# Substitutions in a minibinder against a DUF2283 protein

The target was a DUF2283 domain-containing protein from unclassified Elusimicrobiota.

Target sequence: MAMITLYEDAAQRFSVEEDKTGRLWLSIPLRDREISEIHMTLTPFEIRDFNEAPSSLEAKVRFVMHNPRRHFDKREEAEYRNQ

Starting binder: MREIRIRRRRGRAEAVLEVRIVRDEEGRVYAVARLRFSLEGFKEEPDLELRLRIARSREERERRAIRFIVDLAEALADSFFDEFEEWVRRRR

Folding the sequences together gives this model.
């Protein structure tokens, strides 16, 4: 087992996990056929905000989820296909 | 198999982004990005690591995952530059 779950969002939008070296990760499940999960380490600021209120990470999750949709728009995909 | 290095700067702060495709022992494939920040005259260099699990390894999917993680990392770097001055100030 690589990680221990420290927090699960009630709406299942994200979780916070700890790896064996003690780093904290924000894990975001996706329903995308190409990319199934996003994992990112938390910065010191994010860890502080998480410790004060785990829901503080909701804004970051929304930021991340917005960016994946931009890159899988039909127009963006077509431009990559011509490379 | 590819490593991409991209450099962004804002004033005296710099972010270096390195992206690669990696496979673990179970055969799972990831696009991995590491974003390192530095400020002139400050010895600590905070970093951020992102991993995107690719459902099936194909050249087209790897290219799209790389483009996706690069754009996401650049957006995160822009956001982090705004917070970086505060982070450095608090470390003093």

Every structure and outcome here was computed, not measured.

## The binder's helix and fourth strand

Leu72Trp appeared detrimental to predicted binding. Leu72, on the binder's helix, had rested against target Val64 and Asn67, whereas the variant could not be placed reliably. The indole was probably too bulky for that space, and leucine stayed.

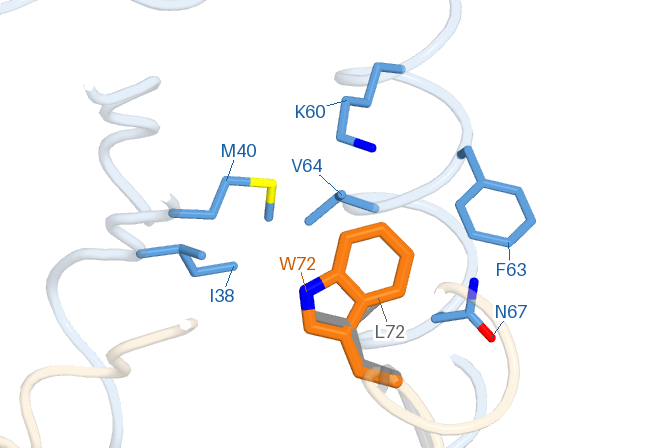
Leu72Trp laid onto the earlier pose, with the old side chain gray, the new one orange and target residues, including Val64 and Asn67, blue. Only one of the repeated predictions is pictured each time, with dashes for its possible hydrogen bonds; the description keeps to bonds found in a majority of the models.

After Arg53Pro, the predicted affinity was about the same. In the binder's fourth strand, Arg53 had formed backbone hydrogen bonds with target Ser36 and Glu37. Proline, which lacks an amide hydrogen, made no lasting contact, and the binder took a different pose that may have compensated. The substitution was not kept.

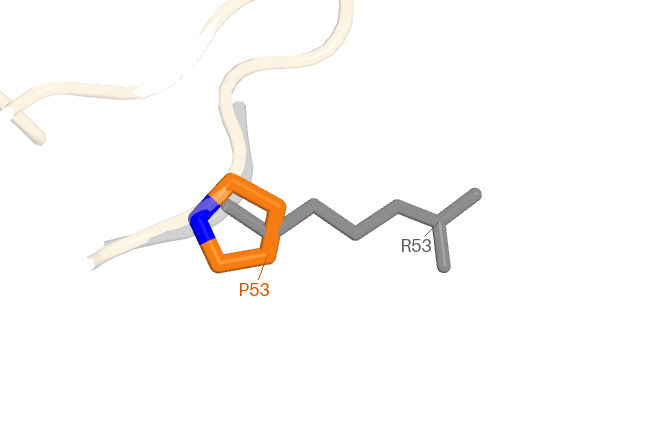
Arg53Pro, with the old binder laid onto the new pose and no target residue near enough to draw.

Leu48Gln yielded a binder expected to grip the target about as firmly as the best design so far. On the same strand, packing against target Thr43 gave way to a hydrogen bond with the backbone of target Thr41, apparently an even trade. Leucine remained.

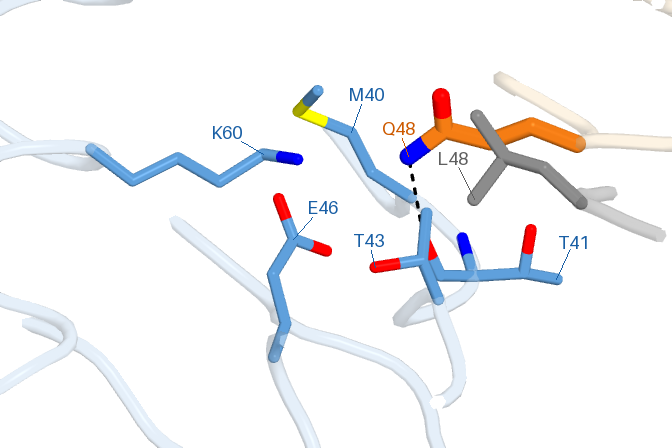
Leu48Gln beside target Thr41 and Thr43.

The Leu76Phe variant was modelled to bind about as tightly as the best design so far. On the helix, leucine had touched target Phe63, and the larger ring also reached Lys60 and Val64. However, the pose shifted, separating binder Phe80 from target Thr43 and binder Trp87 from target Phe45. Gains and losses plausibly cancelled, and the variant was set aside.

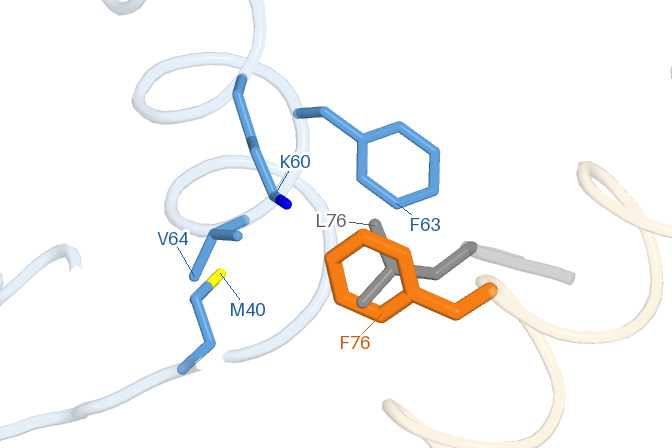
Leu76Phe among target Lys60, Phe63 and Val64.

According to the prediction, Leu48Ala made the binder no better or worse at holding the target. Alanine only grazed target Thr41, and neither it nor binder Phe80 retained contact with target Thr43, while binder Arg53 gained a salt bridge to target Glu37. Leucine was retained, though it again looked dispensable.

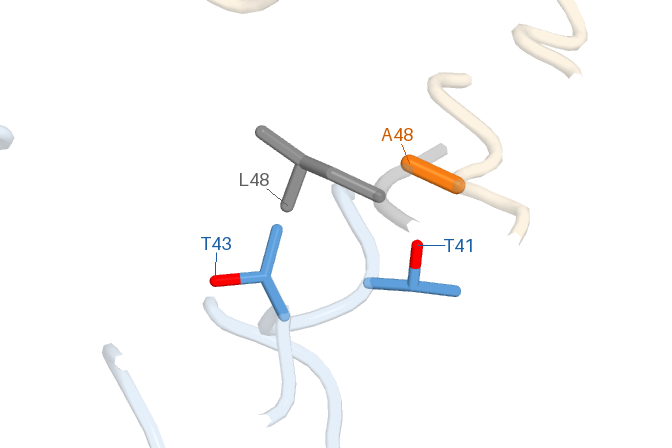
Leu48Ala near target Thr41 and Thr43.

For the Arg53Gln variant, computed binding was on par with the best design so far. Glutamine preserved the backbone pairing with target Ser36 and Glu37, with further hydrogen bonding to Ser36. Strand pairing uses main-chain atoms, which may be why the side chain mattered little. Arg53 stayed.

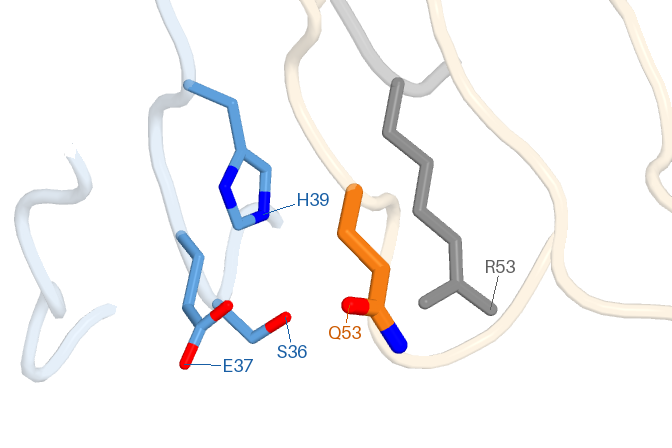
Arg53Gln alongside target Ser36, Glu37 and His39.

Leu72Lys appeared harmful to modelled binding and was dropped. Where leucine had met target Val64 and Asn67, lysine left the binder without a dependable placement. Burying a charge is costly, so together with the tryptophan result this suggested a site suited to a medium-sized hydrophobic residue.

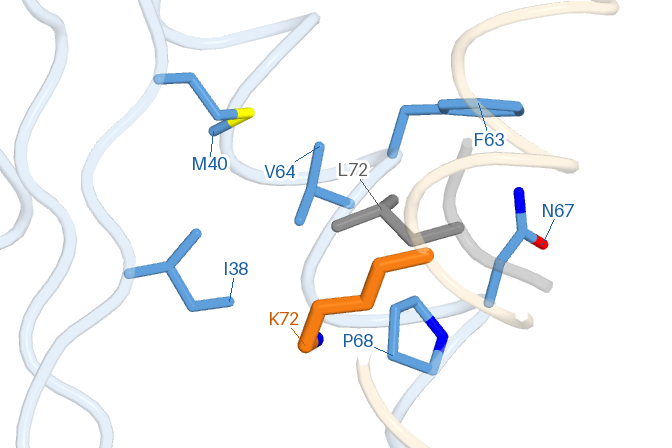
Leu72Lys with target Phe63, Val64 and Asn67.

## Along the helix and away from the contact face

After Arg67Glu, the predicted affinity was much higher, and this became the best design so far. On the binder's helix, arginine had formed a salt bridge with target Glu76 and leaned on target Tyr80. Glutamate paired with target Arg75 instead, and binder Arg53 gained packing against target Glu37. An acid may have better suited the nearby basic target residues in this arginine-rich version of the binder.

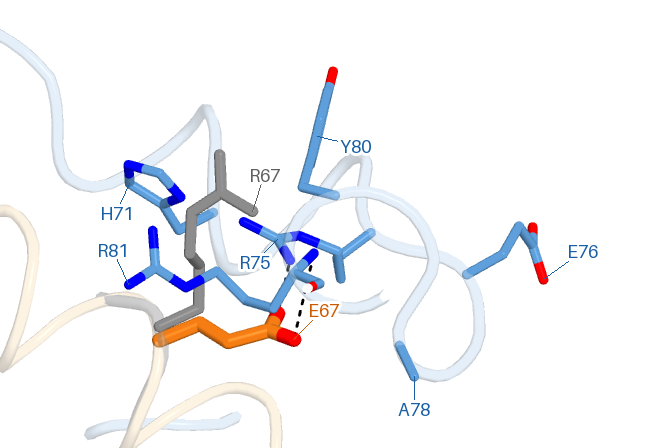
Arg67Glu near target Arg75, Glu76 and Tyr80.

Phe42Tyr gave a binder predicted to grip more firmly than the best design so far, and it was carried forward. Neither residue at this binder loop position touched the target consistently, so the contacts did not explain the gain.

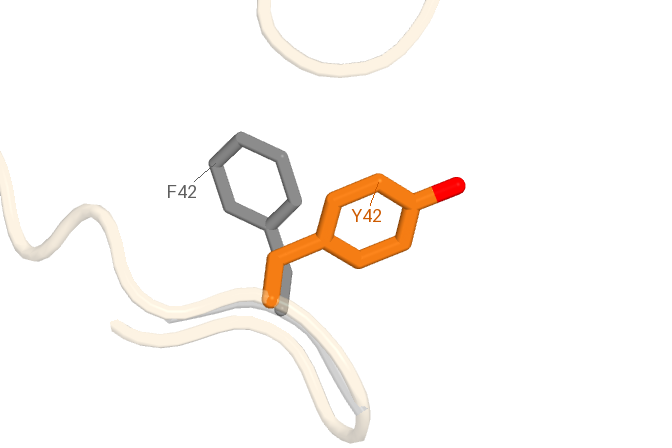
Phe42Tyr, with the old binder overlaid on the new pose and no target residue within drawing range.

The Phe68Arg + Glu83Asp variant was computed to bind more tightly than the best design so far, and both helix substitutions were kept. Binder Phe68 had packed against target Ile35, Ile38 and Pro68. Arginine, a charge on a long aliphatic stem, stayed against Ile35 and formed a salt bridge with target Asp32. Binder residue 83 touched target Phe45 before and after. The pose shifted, with binder Leu50 meeting target Met40 and binder Arg51 leaving target Met1. The salt bridge was a plausible contributor, but neither substitution was tested alone.

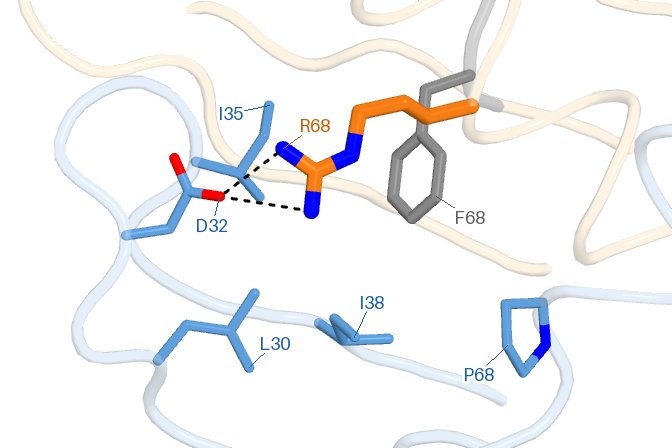
Phe68Arg with target Asp32, Ile35, Ile38 and Pro68.

According to the prediction, Asp24Arg made the binder far worse at holding the target, and it was discarded. This position on the binder's second strand had no stable target contact in either form, yet binder Glu86 lost target Phe45 and binder Trp87 lost target Pro44. The charge reversal may have acted indirectly, through the fold or overall electrostatics.

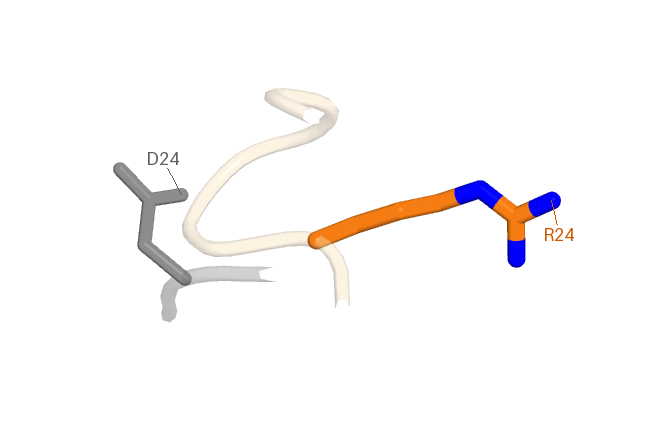
Asp24Arg, with the old binder superposed on the new pose and no target residue close enough to show.

## The helix's far end and the flanking contacts

With Trp87Tyr, predicted binding was level with the best design so far. Near the end of the binder's helix, tryptophan had covered target Pro44 and Phe45. Tyrosine held only Phe45, while binder Glu74 picked up target Phe72. A smaller aromatic ring seemed adequate, but it was not adopted.

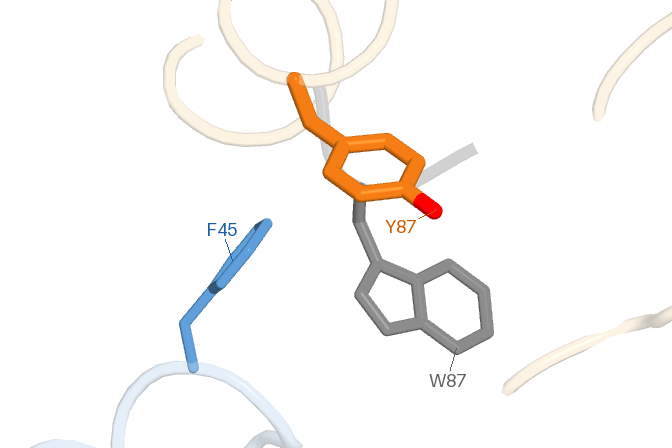
Trp87Tyr beside target Phe45, with the old binder laid onto the new pose.

Arg8Val + Leu48Arg appeared severely detrimental to predicted binding and was rejected. Arg8, on the binder's first strand, had only brushed target Glu77, and binder Leu48 had sat against target Thr43. The variant had no trustworthy pose. Position 48 had tolerated glutamine and alanine, but a long cation might have fitted poorly, or Val8 might have disturbed the fold. The effects could not be separated.

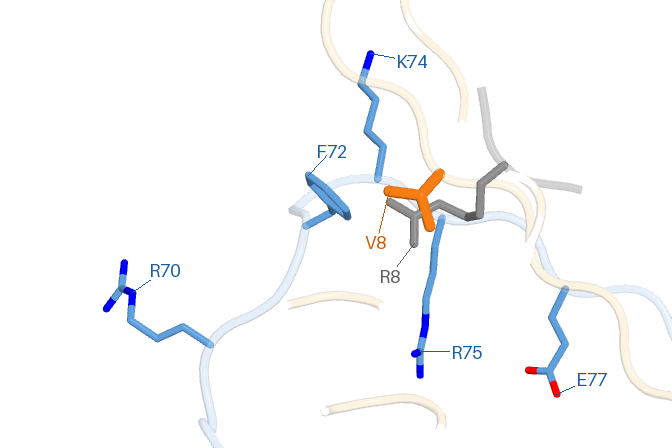
Arg8Val with target Lys74, Arg75 and Glu77.

After Glu67Arg + Asp83Glu, the computed affinity was about the same, so this return to two starting residues was not kept. Binder Glu67 had by now no persistent target partner, and the restored arginine barely reached target Glu76. Either acid at binder position 83 lay against target Phe45. The earlier advantage of Glu67 may have depended on the previous pose, although opposing effects of the two substitutions could not be excluded.

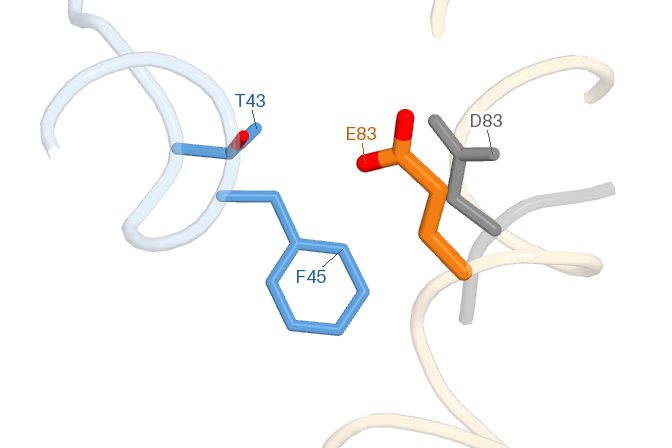
Asp83Glu next to target Thr43 and Phe45.

## The target loop around Glu34

Asp47Glu + Arg64Gln yielded a binder expected to grip less firmly than the best design so far, and it was dropped. Either acid at position 47 of the binder's fourth strand only skimmed target Thr41. On the helix, the salt bridge from Arg64 to target Glu34 dwindled to a marginal touch by glutamine. That loss seemed the likelier cause, despite a new bridge between binder Arg53 and target Glu37, but this pair alone could not establish it.

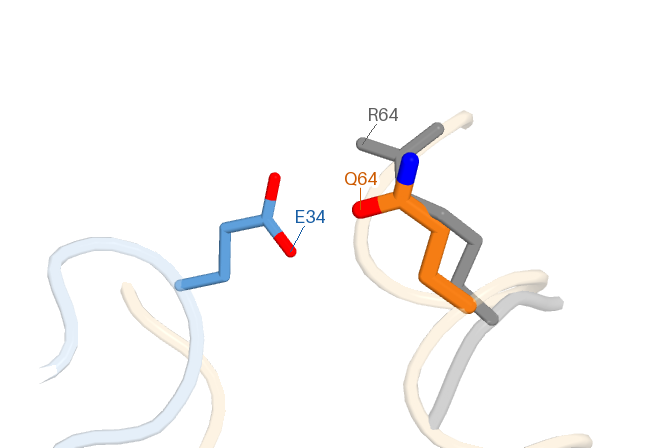
Arg64Gln beside target Glu34.

The Arg64Met variant was predicted to bind far less tightly than the best design so far. Methionine lay against target Glu34 but could not pair with its charge. The pose shifted, and binder Glu86 and Trp87 lost target Phe45 and Pro44, respectively. New bonds from binder Arg53 to target Ser36 and Glu37 evidently did not compensate. Both neutral replacements thus pointed to a need for positive charge here, and Arg64 stayed.

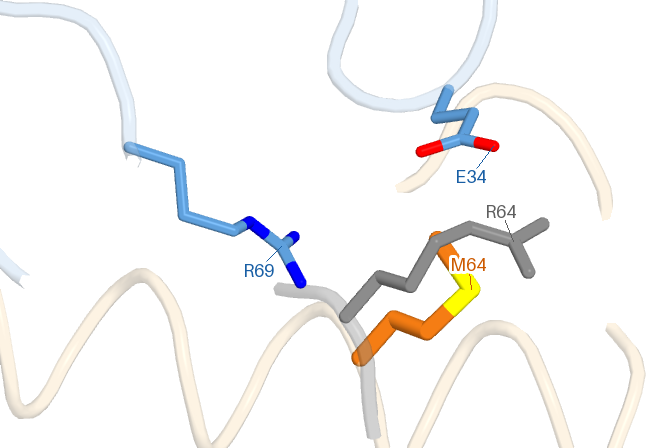
Arg64Met with target Glu34 and Arg69.

## The whole interface

The best design overall carried Phe42Tyr + Arg67Glu + Phe68Arg + Glu83Asp and was predicted to bind far better than the start.

Final binder: MREIRIRRRRGRAEAVLEVRIVRDEEGRVYAVARLRFSLEGYKEEPDLELRLRIARSREERERRAIERIVDLAEALADSFFDDFEEWVRRRR

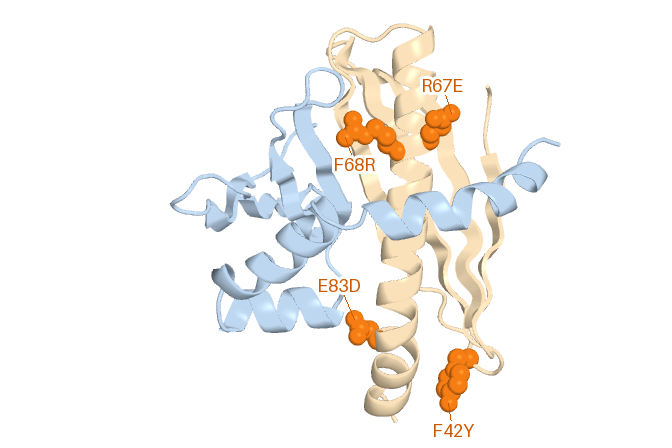
The final complex, with the target pale blue, the binder pale orange and side chains that differ from the start as orange spheres.

The predictions favored a binder whose residues 49, 51, 53 and 55 paired through their backbones with the target between Glu34 and Thr41, with binder Leu50 and Leu52 covering target Met40, Ile35 and Ile38. On the helix, they favored leucine at 72 against target Val64 and arginine at 64 against target Glu34. Arg68, facing target Asp32, was favored in combination with Asp83. Glu67 helped greatly when introduced but seemed less important later, and Tyr42 helped for no visible reason.

There was latitude at binder positions 48 and 53, for leucine or phenylalanine at 76 against target Phe63, and for tryptophan or tyrosine at 87 against target Phe45. The predictions argued against a very bulky or positively charged residue at 72, a neutral one at 64, arginine at 24, and the combination Arg8Val + Leu48Arg.